Nanobody design against a DUF4242 domain-containing protein

The target is a DUF4242 domain-containing protein from a Dehalococcoidia bacterium, and the sequence used may be one domain of it. The site is mainly helical, with a neighbouring strand and loop. The binder is a 121-residue nanobody (VHH), numbered sequentially along its chain. All structures and binding outcomes here are computer predictions, not measurements.

Target sequence: MGLYKVRRVVGELAQDEVDAAALRSIWCLSDYPNVTWHHSMWDKEAGELICLYEAPNEEIIREHAEAARLPCDEVREVSFIDPQEYLHG

Starting nanobody: QVQLVESGGGSVQAGGSLRLSCAASGVTLRDYNLGWFRQAPGKQREFVAAILSRGGSTYYADSVKGRFTITRDNAKNTMYLQMDSLKPEDTAVYYCNAFREIGYGKYEFYWGQGTQVTVSS

Predicted starting complex, target first:
């Protein structure tokens, strides 16, 4: 299992098109029970989505993207840094 | 014990209309996001339309926008897909689906068995 950053070049999209893409992504997870979608960032000016997934490997991420008809321009394993892990009370 | 049952499929000439129904038993559809999918022979199943559990927001694949309309009737525990201006490319088995989140990143999915739609030129 690893954490992956997925860059998707989507161009100019309306909100409802992004929502439809999100729904497709979720529905395709019915075939990928070991894939978890965490969050995405939508850079409207750049026309890109940056999506954060947990998955066994990069190949599964690319298979899920093909099934969901989503662009998959870059996939990289990353680590998440959470400030909450450094807070002491 | 949960069942989604599609109906209303059939054969129609291009330019015609059909209305599909998806009736549920064993589950209350009000709490679920609902969708229609289709699969043509030799192709992957593809998204057609969705309607969200609250607010009634709808979403459509580009290939069907302006021609198909998804609705839900929570009182009858049923959703519908009105298909107008049908094309031969719309020929497929149509499946209804319901999903909801049951934990962080975890989803519950139900699928119907499908109904055939055939559009002849």
């Amino acid at each position: 299992m690893g954490l992956y950053k997925v860059r998707r070049v989507v161009g100019e999209l309306a909100q409802d098109e992004v929502d439809a893409a999100a729904l497709r992504s979720i529905w395709c997870l019915s075939d990928y029970p070991n894939v978890t979608w965490h969050h995405s960032m939508w850079d409207k000016e750049a026309g890109e989505l940056i999506c954060l997934y947990e998955a066994p490997n990069e190949e599964i991420i690319r298979e899920h993207a093909e099934a969901a008809r989503l662009p998959c321009d870059e996939v990289r394993e990353v680590s998440f840094i959470d400030p909450q892990e450094y807070l002491h009370g | 014990q949960v069942q989604l049952v599609e109906s209303g499929g059939g054969s129609v000439q291009a330019g015609g209309s059909l209305r599909l129904s998806c009736a549920a038993s064993g589950v209350t559809l009000r709490d679920y996001n609902l969708g229609w999918f289709r699969q043509a022979p030799g192709k992957q199943r593809e998204f057609v339309a969705a309607i969200l559990s609250r607010g009634g927001s709808t979403y459509y694949a580009d290939s069907v926008k302006g021609r198909f309309t998804i609705t839900r009737d929570n009182a009858k525990n049923t959703m519908y897909l009105q298909m107008d201006s049908l094309k031969p490319e719309d020929t497929a088995v149509y499946y209804c689906n319901a999903f909801r989140e049951i934990g962080y990143g975890k989803y519950e999915f139900y699928w119907g068995q499908g109904t055939q739609v055939t559009v002849s030129s």

At the start, the binder's F37, F47, A50, N97, F99, F109 and W111 surround target W27. On the same helix, CDR2 reaches target D16, D19 and L23, and CDR3 covers I26, L29 and S30. Every replacement is made in the binder, and each mutant is built on and compared with the incumbent, the best design so far.

N97G is predicted to enhance affinity and becomes the incumbent. This CDR3 asparagine lies against target W27 and hydrogen bonds to it, whereas glycine only grazes it. Binder F47 also loses W27, while binder R45 gains a salt bridge to target D31. Removing the side chain may let the binder settle differently, though the lost contacts make the gain hard to explain.

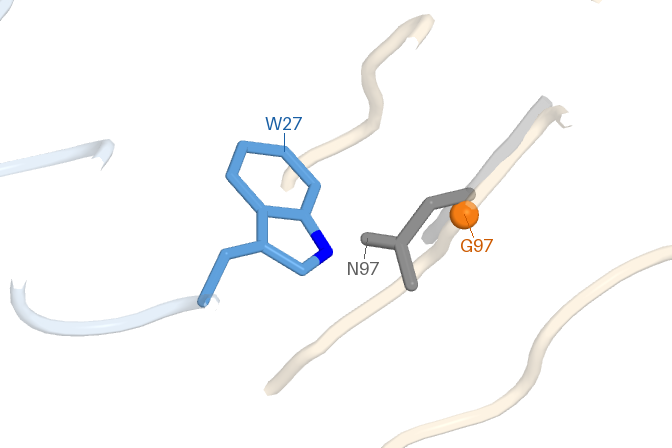
N97G beside target W27, with the old side chain in gray, the new one in orange and the target in blue. Each close-up shows one of several predicted models, with close polar atoms joined by dashes; the text follows the consensus of the predictions, so the two can differ.

For D31S/G97P/G105N, modelled binding is much stronger than the incumbent's, and all three replacements are carried forward. Binder position 31, in CDR1, makes no steady contact either way. In CDR3, proline restores packing against target W27, and N105 rests on target T36 and hydrogen bonds to H38, where glycine only brushed T36. Binder Y104 stops packing against H38. Both CDR3 changes plausibly help, but neither can be credited separately.

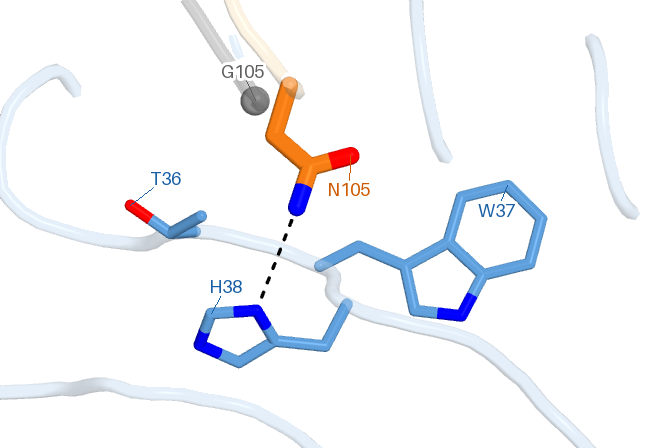
G105N with target T36, W37 and H38.

With F109L, predicted binding worsens sharply. The CDR3 phenylalanine spans target I26, W27, L29 and S30, and with leucine the model cannot place the binder reliably. Hydrophobicity alone seems insufficient on a patch that may need a broad, flat ring.

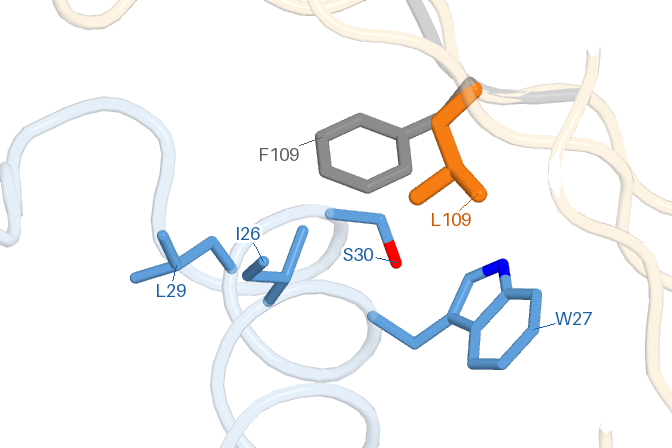
F109L laid onto the earlier pose, with target I26, W27, L29 and S30.

P97T is predicted to strengthen binding and becomes the incumbent. Threonine keeps proline's contact with target W27 and adds a hydrogen bond to it. The original asparagine also made such a bond, so the advantage may lie in offering it from a compact, branched side chain.

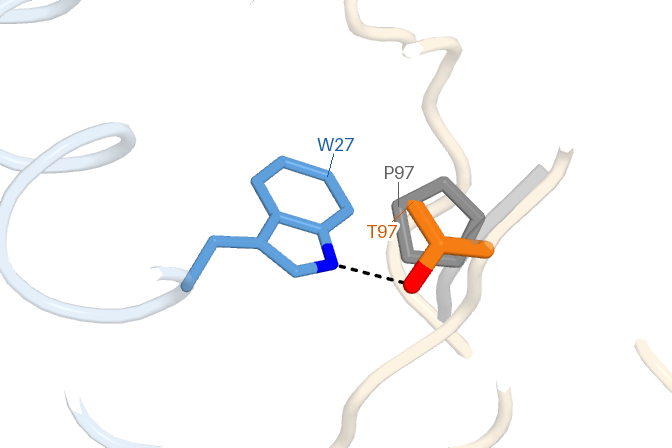
P97T beside target W27.

F99A brings a computed loss in binding. The CDR3 phenylalanine covers target L23, I26 and W27, while alanine reaches only W27, and binder N105 also loses target T36. A methyl group probably leaves too much of this hydrophobic face uncovered.

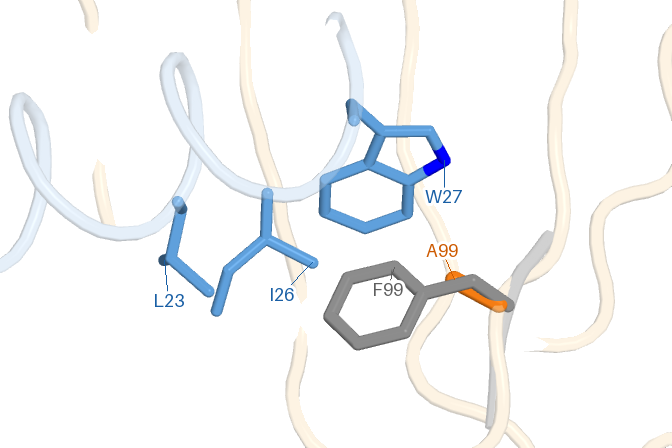
F99A with target L23, I26 and W27.

In the N105M mutant, the modelled association is weaker than in the incumbent. There, N105 touches target T36, and its hydrogen bond now goes to the backbone of W37. Methionine lies against T36 and H38 but gives up that bond, which suggests that a polar partner suits this strand better than added nonpolar contact.

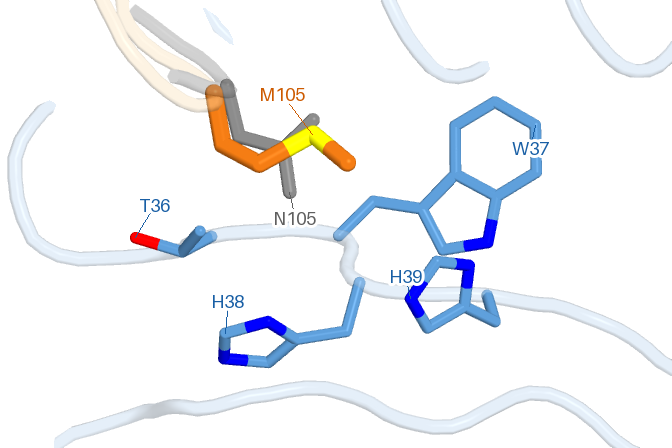
N105M with target T36, W37, H38 and H39.

Y59Q/F99Y/F109Y is predicted to lower affinity greatly. In CDR2, Q59 keeps target D19 and L23 but loses the tyrosine's contact with D16 and its hydrogen bond to D19. Both new tyrosines retain the phenylalanine contacts, and Y109 adds a hydrogen bond to the target I26 backbone, while binder Y107 loses target L29. The lost contacts or the cost of burying hydroxyls could be responsible.

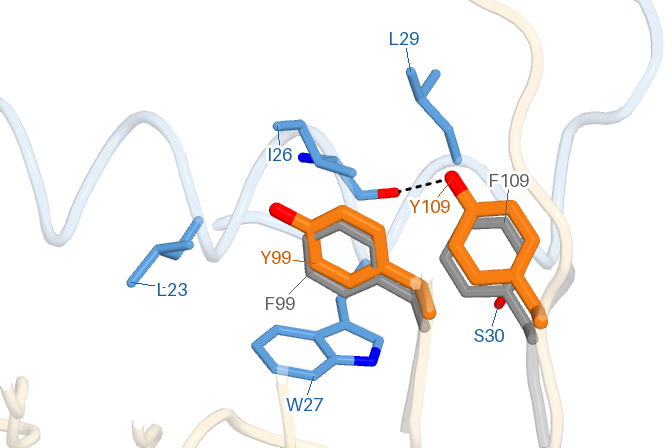
F109Y and F99Y with target L23, I26, W27, L29 and S30.

For L52F/F99H/Y104L, computed binding is far weaker than the incumbent's. F52 in CDR2 touches target L23 just as leucine does. H99 gains a hydrogen bond to target W27 but loses L23, and L104 in CDR3 gives up the tyrosine's hydrogen bond to target H38. Two framework links also disappear, the binder Q44 backbone hydrogen bond to target R69 and the binder K65 salt bridge to target D16. Relief of a like-charge approach between binder D62 and target E17 apparently does not compensate.

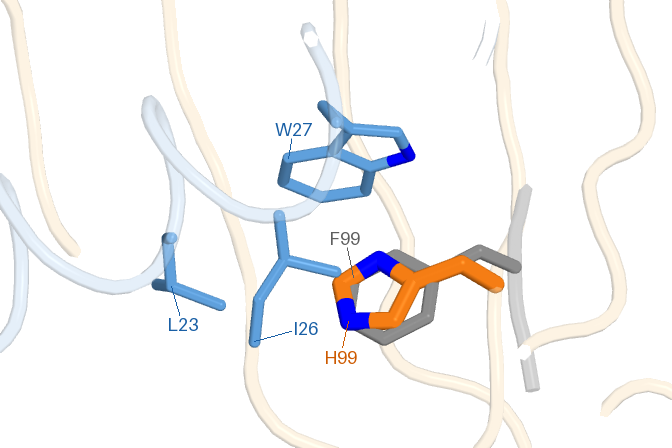
F99H with target L23, I26 and W27.

With N33D/L34F/F99Y, predicted binding worsens greatly. The two CDR1 positions only skim target W27 before and after, and Y99 loses target L23. Binder residues 104 to 106 gain contacts with target T36 and H38, although N105 leaves T36 and the Q44 and K65 links break. L34 usually points into a nanobody's core, so a larger residue may disturb the fold, but no replacement is isolated here.

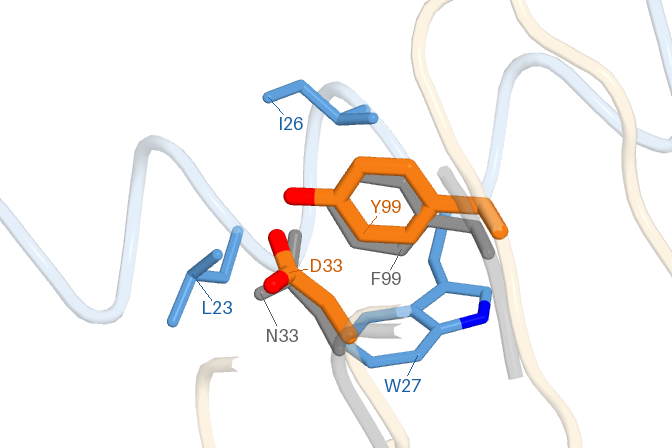
F99Y and N33D with target L23, I26 and W27.

Y107M is predicted to weaken binding substantially. The CDR3 tyrosine rests against target I26 and L29, whereas methionine finds no steady contact. The hydrogen bonds from binder N105 to target W37 and from binder Q44 to target R69 also go, so the ring may help position the loop as well as cover the helix.

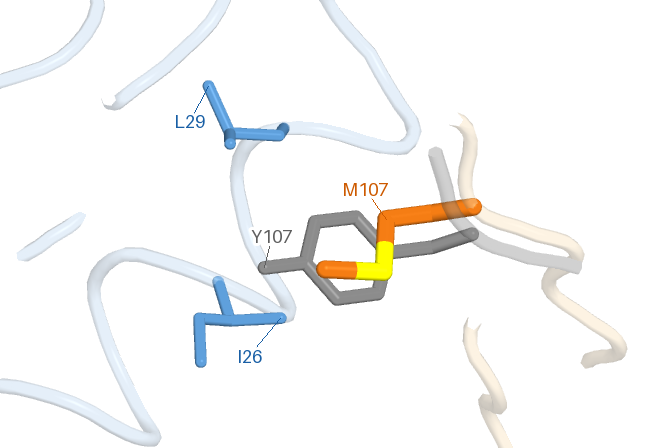
Y107M with target I26 and L29.

L34S/T97N/I102V produces a large computed loss. S34 remains marginal to target W27, N97 touches and hydrogen bonds to W27 as threonine does, and CDR3 position 102 stays clear of the target. Binder F47 regains W27 and binder Y59 gains target A20, but the Q44 link and the R45 salt bridge to target D31 vanish. That salt bridge first appeared when N97 was removed, hinting that asparagine seats the binder differently, although S34 could also weaken the core.

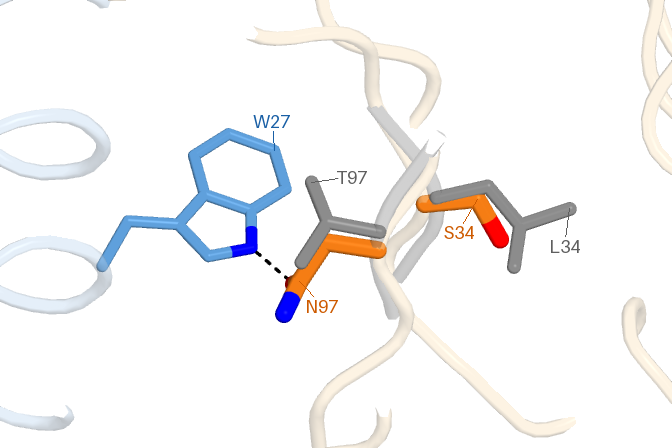
T97N and L34S beside target W27.

In the Y107N mutant, the modelled association is much weaker than in the incumbent. Asparagine only brushes target I26, no longer reaches L29, and the Q44 link is lost. Since both a flexible nonpolar residue and a short polar one fall short here, the tyrosine's ring probably matters.

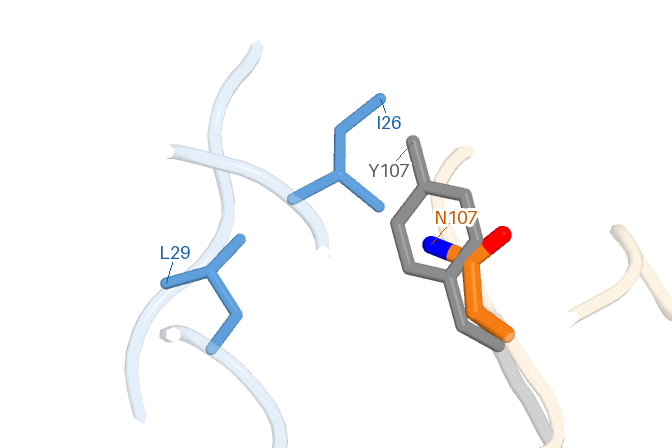
Y107N with target I26 and L29.

Y59D is predicted to reduce affinity greatly. Tyrosine lies along target D16, D19 and L23 and hydrogen bonds to D19. Aspartate instead touches target A20 and forms a salt bridge with R24 in a shifted pose. Binder N33, F37 and Q44 gain contacts with target W27, C28 and Y32 respectively, but the earlier Q44 and K65 links are lost. Repulsion from the two target aspartates, along with loss of the ring, may drive the shift.

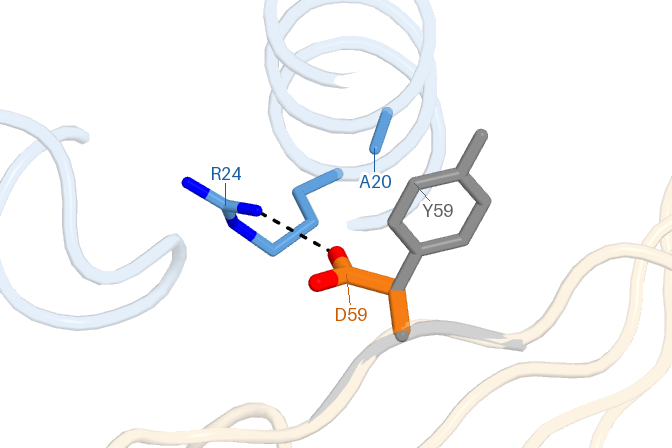
Y59D with target A20 and R24, the old binder laid onto the new pose.

For F99D, computed binding falls far below the incumbent's, and no dependable complex emerges. A carboxylate replaces the ring that covers target L23, I26 and W27. Burying a charge there is likely to be costly, which fits a larger loss than with alanine.

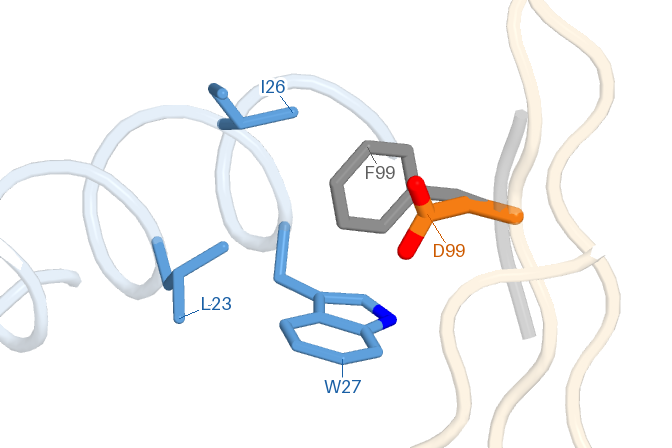
F99D laid onto the earlier pose, with target L23, I26 and W27.

With N33H/T97N/F109H, predicted binding deteriorates severely. The binder's placement is too uncertain to read new contacts. All three positions border target W27, and histidine, though aromatic, is smaller and more polar than F109. It may suit that patch poorly, but the other replacements could contribute.

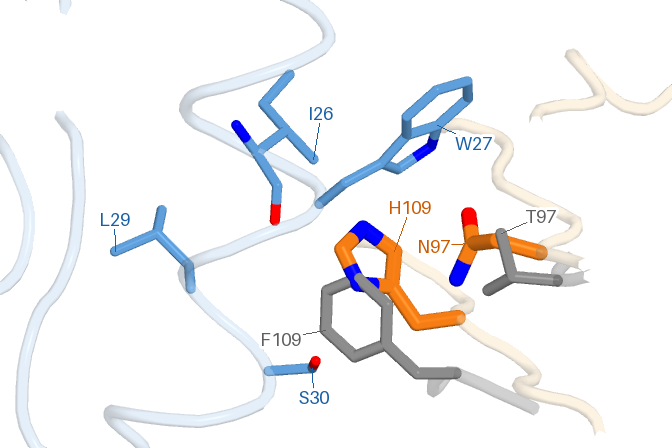
F109H and T97N with target I26, W27, L29 and S30.

F109P is predicted to weaken binding drastically, again leaving the pose unresolved. Proline lacks the reach to span target I26, W27, L29 and S30, and it may also distort the backbone at the end of CDR3.

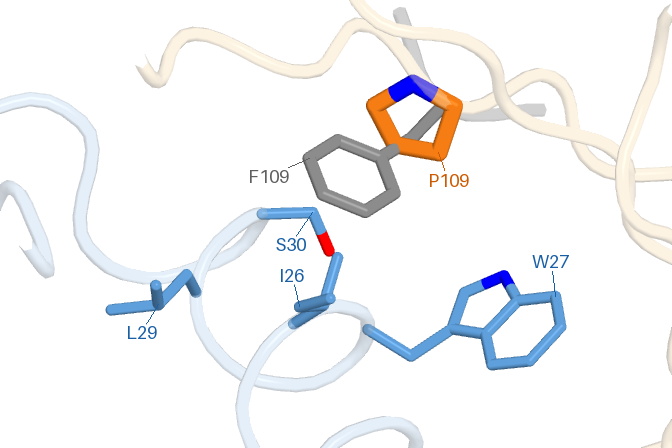
F109P laid onto the earlier pose, with target I26, W27, L29 and S30.

Y59D/F99R/N105D results in a large computed loss, with no credible binding geometry. It puts charges where the incumbent meets the target's acidic D16 and D19, its hydrophobic L23, I26 and W27, and its W37 backbone. Y59D alone already causes a large predicted drop, so the effects of the other two are unknown.

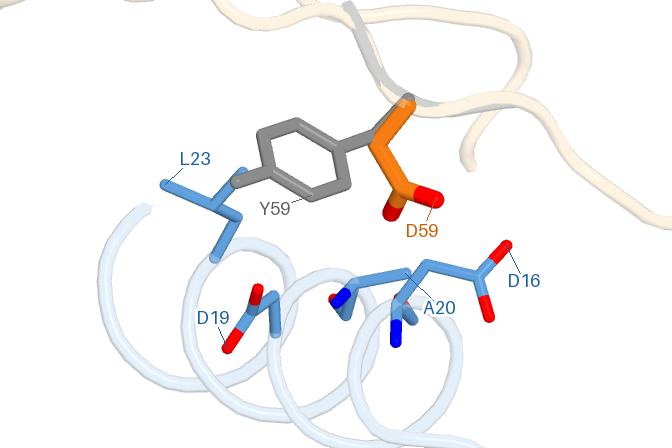
Y59D laid onto the earlier pose, with target D16, D19, A20 and L23.

In the F109V mutant, the modelled association is far weaker than in the incumbent. Valine keeps only target S30, losing I26, W27 and L29. Binder Y107 also loses L29 and the Q44 link breaks. As with leucine, a smaller aliphatic side chain seems unable to stand in for the ring.

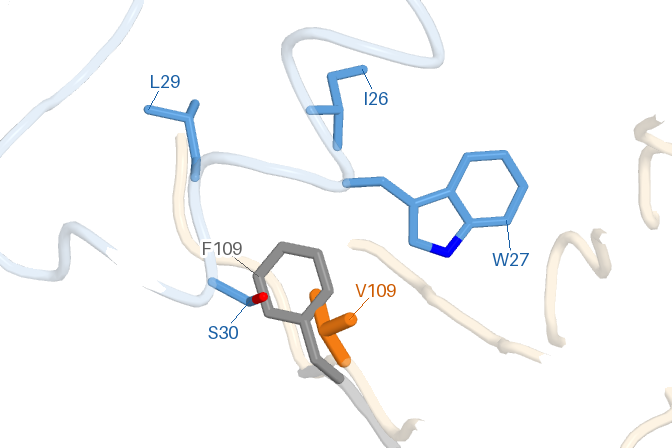
F109V with target I26, W27, L29 and S30.

The best design overall carries D31S/N97T/G105N relative to the start. It is predicted to bind much more strongly than the starting nanobody, with a confidently modelled interface.

Final sequence: QVQLVESGGGSVQAGGSLRLSCAASGVTLRSYNLGWFRQAPGKQREFVAAILSRGGSTYYADSVKGRFTITRDNAKNTMYLQMDSLKPEDTAVYYCTAFREIGYNKYEFYWGQGTQVTVSS

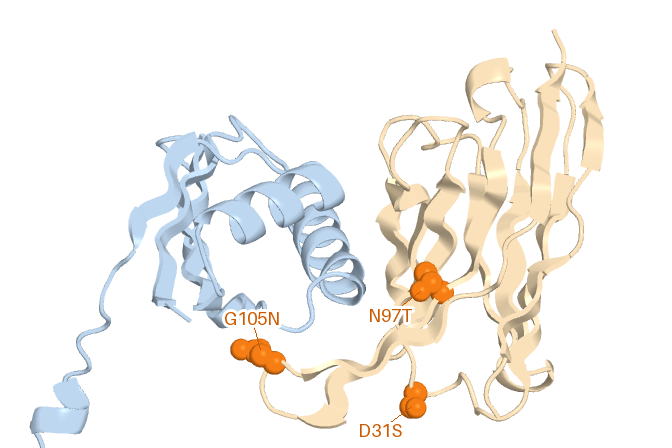
The final complex, with the target in pale blue, the binder in pale orange and the side chains that differ from the start as orange spheres.

The predictions favor a binder that surrounds target W27 and covers the adjoining L23, I26 and L29 with aromatic rings. That means phenylalanine at binder positions 99 and 109 and tyrosine at 107, with framework F37 and W111 alongside W27. At binder position 97, they favor a compact threonine that both touches W27 and hydrogen bonds to it. Toward the edges, they favor neutral hydrogen-bonding residues, with binder Y59 against target D16 and D19 and binder N105 against the strand at T36 and W37. Binder Y104 and the framework links from Q44, R45 and K65 accompany the best pose, though none is tested alone.

The predictions argue against smaller or nonaromatic residues at binder positions 99, 107 and 109, against aspartate at 59 or 99, and against trading the polar N105 for methionine. Tyrosine or histidine at 99 and 109 appears only in combinations, all of which fare much worse. In these models, a new hydrogen bond or salt bridge does not make up for lost aromatic cover of the helix.